The binder covers a largely helical surface of its target, a bacterial protein of the cytidylate kinase-like family, where nonpolar and aromatic side chains lie among charged ones.

Target sequence: MTTPLPFQITIARQPGSGGAELGRRIACRMGLGYLDRQILQHAAEELKMTEADLAHREERIKSFWIRLIETFSTTCPEYIISTTPPPPIISDDKLIEAEKRVLLQLAAQGSCVIVGRCGFHVLGGQARLLNIFIHAPRRFRIERLIKFYGADSETIASQLIDSMDLDRKRYVERLTKKSWYDARNYHLSIDMSQMGFDAAEETIVSLANRIGGQKLAP

Starting binder, a 90-residue minibinder: MLLRFLSREEREELKKRALKFFEKIEERSRKHYEKVKKEFEEAIEEAEEEEGTGAGEEEAKELKLQLEVYKLRFKMLMIDIKRWAELIRR

Initially, the binder's second helix makes most of the contacts. Its V69, L72 and M76 cover a nonpolar patch formed by target L145, Y149, I156 and L160, while its D80 and R83 form salt bridges with target R24 and E21, respectively.

All structures and effects reported here come from computational prediction, not measurement. Each step compares one swap with the parent, the best design up to that point.

## Step 1: I88->V

Binder I88, in the second helix, has no persistent contact with the target. In mutant I88->V, predicted binding is essentially preserved. Valine makes no contact either, so the missing methyl group probably matters little, although the binder repositions. The starting design remains the parent.

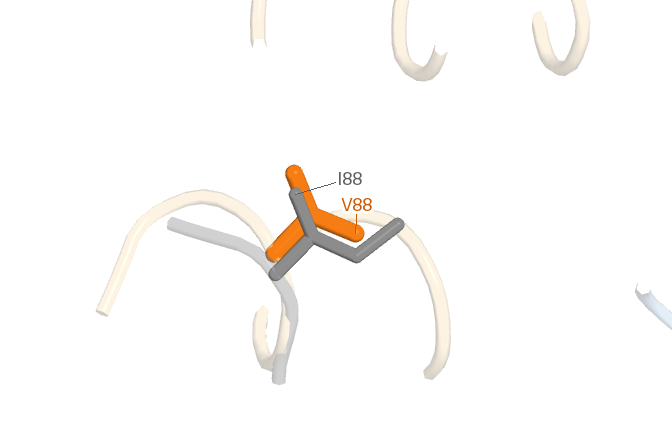
I88->V, with the old binder overlaid on the new pose, the old side chain gray and the new orange; target residues, blue in close-ups, are too distant to appear. The close-ups each come from a single predicted structure, whose polar contacts are dashed; a bond that most other predictions lack is treated as absent in the text.

## Step 2: L65->A

Binder L65, in the second helix, rests against target Q159. In the L65->A variant, the modelled interaction is weakened. The variant cannot be placed with confidence, so its contacts are unknown; alanine may be too short to cover Q159. The swap is dropped.

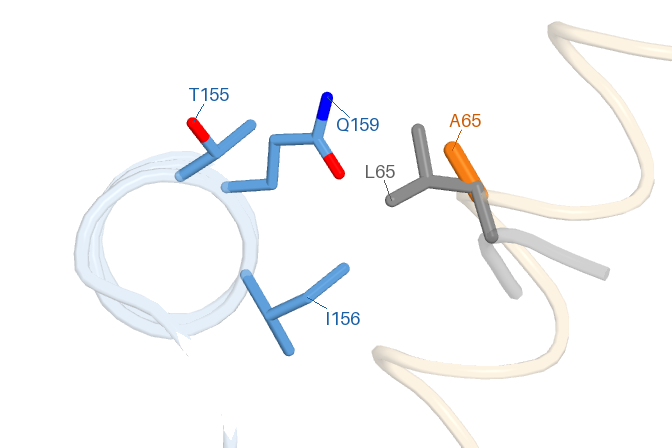
L65->A beside target T155, I156 and Q159.

## Step 3: H32->E

Binder H32, in the first helix, does not consistently touch the target. With H32->E, the binder is predicted to bind more avidly. Glutamate makes no direct contact, but the binder settles differently: its F5, L6 and I25 now meet target Y79, I80 and I39, respectively, while its W84 leaves target P77. The added nonpolar contact plausibly accounts for the gain, though how the swap brings it about is unclear. This variant becomes the parent.

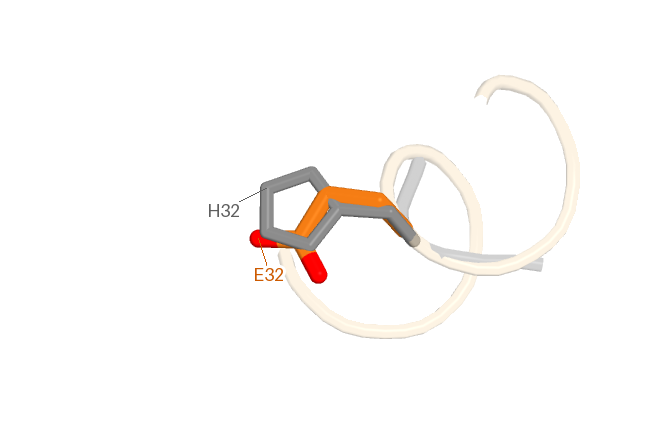
H32->E, with the old binder overlaid on the new pose and no target residue in range.

## Step 4: E59->A

Binder E59, in the second helix, lacks a stable target partner. Once E59->A is in place, the binder is expected to bind far more loosely. Alanine also has no partner, yet the binder moves, and its F5, L6 and F22 separate from target Y79, I80 and I39. Local contacts do not explain this rearrangement. The parent is kept.

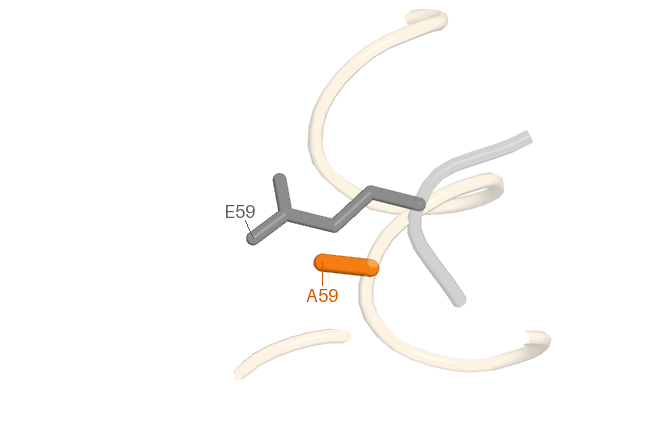
E59->A, with no target residue nearby.

## Step 5: M1->S

Binder M1, in the N-terminal loop, lies against target I81. For the M1->S variant, the computed strength of binding shrinks sharply. Serine holds no contact, binder F5 and L6 leave the target strand at Y79 and I80, and binder R17 loses its salt bridge to target E70. Methionine's long nonpolar side chain may help pin down the terminus. M1 stays.

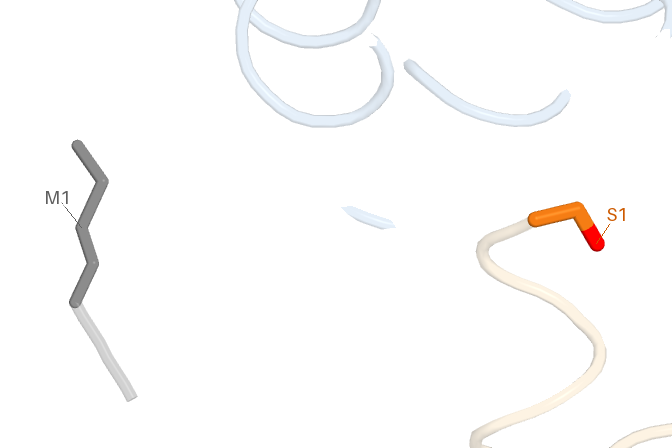
M1->S, with the old binder overlaid on the new pose and no target residue in range.

## Step 6: E68->R

Binder E68, in the second helix, contacts target I156 and sits near the like charge of target D152. In mutant E68->R, predicted binding is greatly diminished. Arginine keeps the I156 contact and forms a salt bridge with D152, but the binder reorients and its F5, L6 and F22 disengage. The new charge pair apparently cannot offset those losses. The swap is discarded.

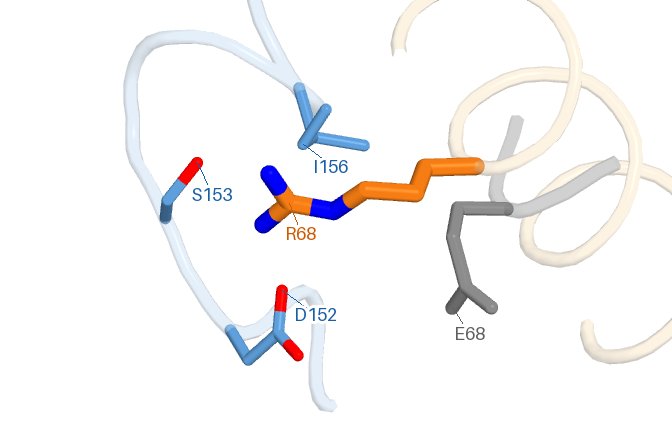
E68->R beside target D152, S153 and I156.

## Step 7: E39->F

Binder E39, in the first helix, makes no lasting target contact. In the E39->F variant, the modelled interaction is much weakened. Phenylalanine finds no partner. In an altered pose, binder L65 and W84 reach target T155 and P77, but binder F5, L6 and F22 let go. Nothing at the swapped site explains the movement, and the parent stands.

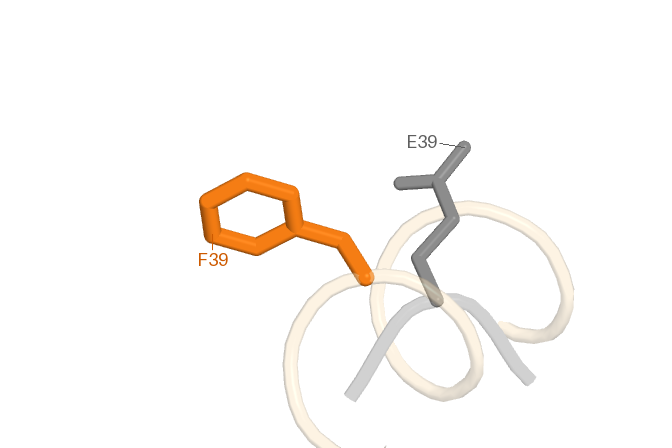
E39->F, with no target residue nearby.

## Step 8: R73->Y

Binder R73, in the second helix, lies along target L160 and forms a salt bridge with target D167. With R73->Y, the binder is predicted to bind far less avidly. Tyrosine only grazes L160 and cannot supply the charge. As the binder moves, its F21 trades target F72 for F64, and its F5 and L6 detach. Arginine probably suits this site by combining an aliphatic stem with a positive tip. R73 is retained.

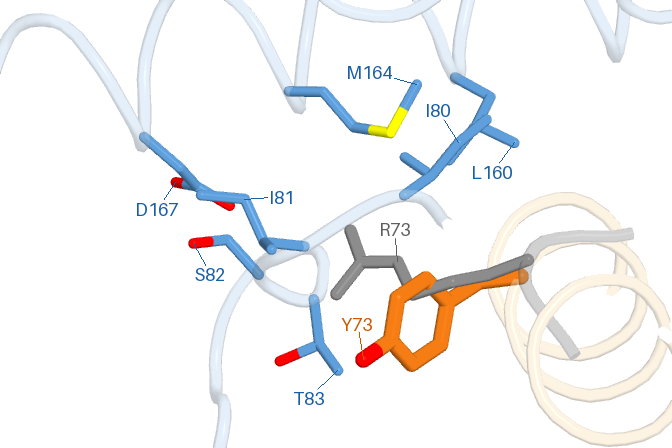
R73->Y with target L160, M164, D167 and the stretch from I80 to T83.

## Step 9: R4->L

Binder R4, in a short strand, forms a backbone hydrogen bond with target I80. Once R4->L is introduced, the binder is expected to bind more loosely. The hydrogen bond disappears, along with the contacts of binder F5, L6 and I25, while binder K24 gains a salt bridge to target E46. Leucine offers the same backbone groups, so the effect on strand pairing is presumably indirect. The swap is not kept.

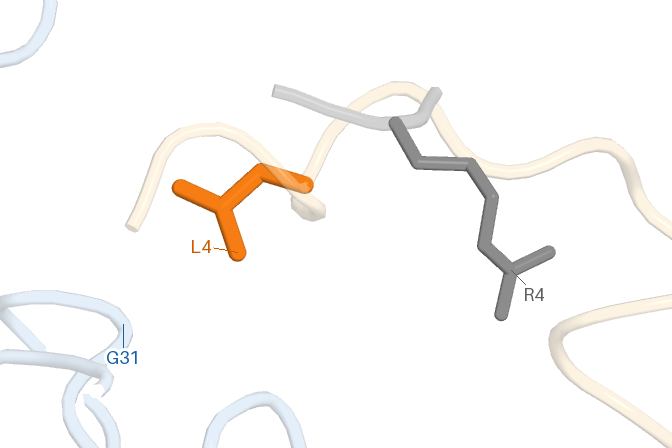
R4->L near target G31, with the old binder overlaid on the new pose.

## Step 10: R11->E

Binder R11, in the first helix, brushes target P77. For the R11->E variant, the computed strength of binding falls steeply. Glutamate makes no contact, the binder is displaced, and its F5, L6 and R17 lose their partners. Repulsion from target E78, next to P77, is a possible but unproven cause. The parent is unchanged.

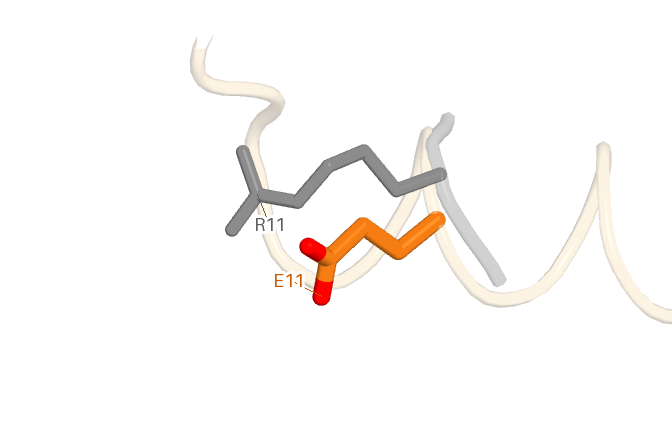
R11->E, with the old binder overlaid on the new pose and no target residue in range.

## Step 11: R17->Y

Binder R17, in the first helix, forms a salt bridge with target E70. In mutant R17->Y, predicted binding is diminished. Tyrosine does not engage the target. The repositioned binder gains contacts through L3, K75 and W84 but gives up those of F5, L6 and I25. The charge pair likely helps hold the first helix in register. R17 stays.

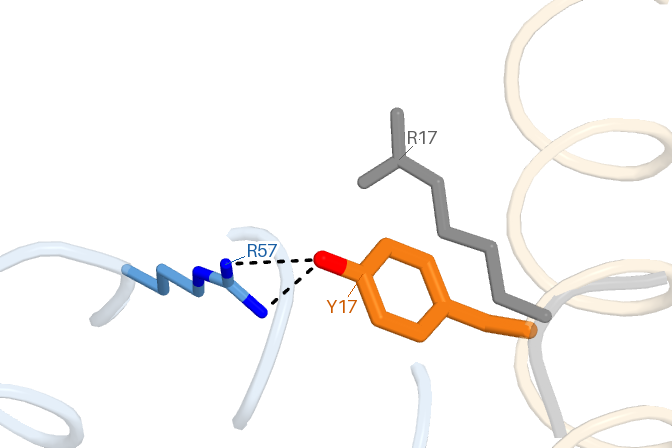
R17->Y near target R57, with the old binder overlaid on the new pose.

## Step 12: E68->L

Binder E68, against target I156 and close to target D152, is now replaced with a neutral residue. In the E68->L variant, the modelled interaction is weakened. Leucine keeps the I156 contact and the pose holds, but binder R28 parts from target H42. Since reversing and removing the charge both fare worse, repulsion from D152 seems not to be limiting; the contacts leave the preference for glutamate unexplained. E68 is retained.

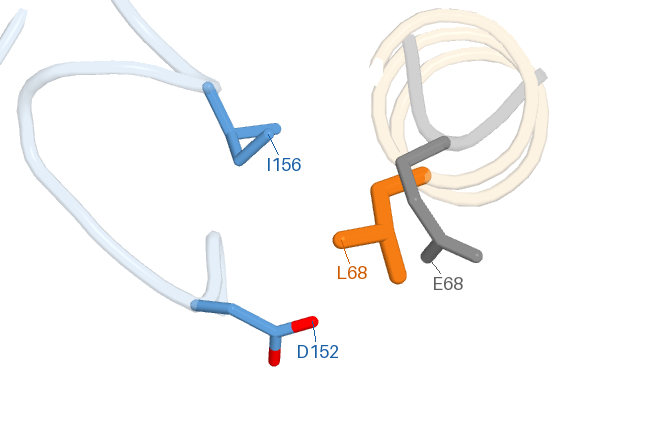
E68->L beside target D152 and I156.

## Step 13: M1->T

Binder M1, the partner of target I81, is exchanged for a short, branched polar residue. With M1->T, the binder is predicted to bind less avidly. Threonine only skims target E70. The binder rearranges, gaining contacts through L3, L14 and W84 but losing those of F5, L6 and R17. Like serine, threonine probably lacks the reach and nonpolar surface to hold I81. The swap is dropped.

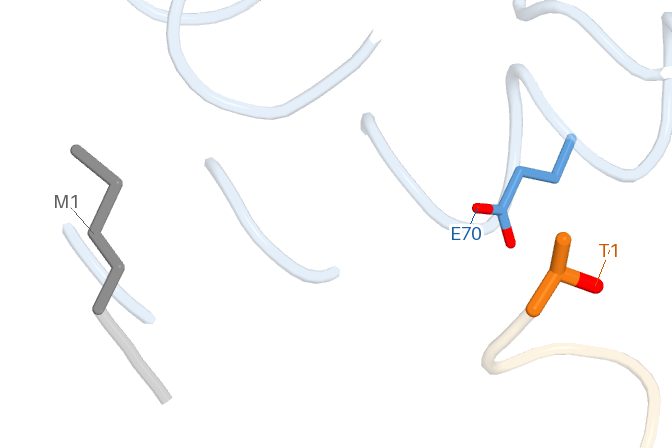
M1->T near target E70, with the old binder overlaid on the new pose.

## Step 14: I79->T

Binder I79, in the second helix, leans on target F148 and Y149. Once I79->T is made, the binder is expected to bind more tightly. Threonine still touches both rings, while binder L6 gains a contact with target E78 and binder L87 leaves target C28. A smaller branched side chain may let the helix seat better, though the contacts give no clear cause. This variant, which also carries H32->E, becomes the parent.

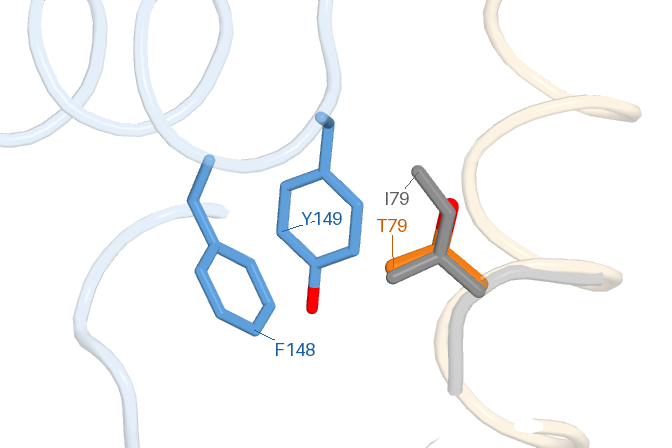
I79->T beside target F148 and Y149.

## Step 15: L77->I

Binder L77, in the second helix, contacts target Q38. For the L77->I variant, the computed strength of binding persists at about the same level. Isoleucine maintains that contact, and binder F22 additionally reaches target F72. The site appears to accept either isomer. The parent keeps L77.

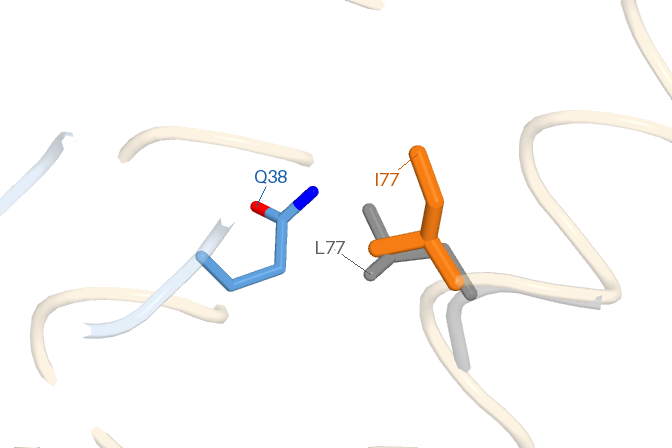
L77->I beside target Q38.

## Step 16: E42->A

Binder E42, in the first helix, has no regular contact with the target. In mutant E42->A, predicted binding is roughly preserved. Alanine also stays clear of the target, which probably explains the tolerance; a new salt bridge between binder K75 and target D152 brings no evident benefit. The swap is not carried forward.

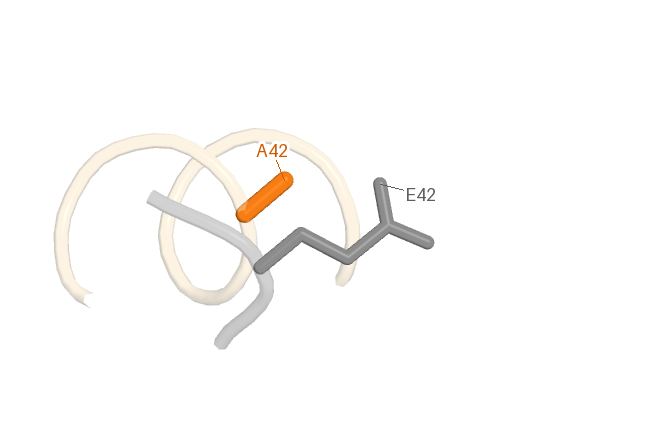
E42->A, with no target residue nearby.

## The resulting design

The best design carries H32->E and I79->T. Its interface is modelled with confidence, and it is predicted to bind far better than the starting binder.

Final sequence: MLLRFLSREEREELKKRALKFFEKIEERSRKEYEKVKKEFEEAIEEAEEEEGTGAGEEEAKELKLQLEVYKLRFKMLMTDIKRWAELIRR

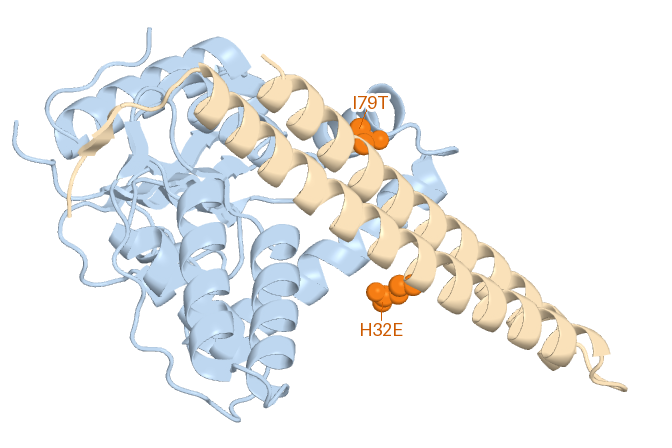
The final complex, with the target pale blue, the binder pale orange and side chains that differ from the start as orange spheres.

The predictions favor a binder that engages several neighboring surfaces. Along the second helix, nonpolar L65, V69, L72 and M76 cover target L145, Y149, I156, Q159 and L160, and threonine is preferred to isoleucine at binder position 79. Binder R73, D80 and R83 complement target D167, R24 and E21. In the first helix, F21, F22 and I25 gather around target I39, and R17 pairs with target E70. At the N-terminus, methionine covers target I81, while binder residues 2 to 6 pair with the target strand and bring F5 and L6 against Y79 and I80. Many of these roles are inferred from the modelled structure alone.

The predictions also favor keeping arginine at binder positions 4, 11, 17 and 73, and glutamate at 32, 39, 59 and 68, even where it touches nothing. They argue against a short polar residue at position 1, alanine at 65, and any swap that dislodges the N-terminal strand, even in exchange for a new salt bridge.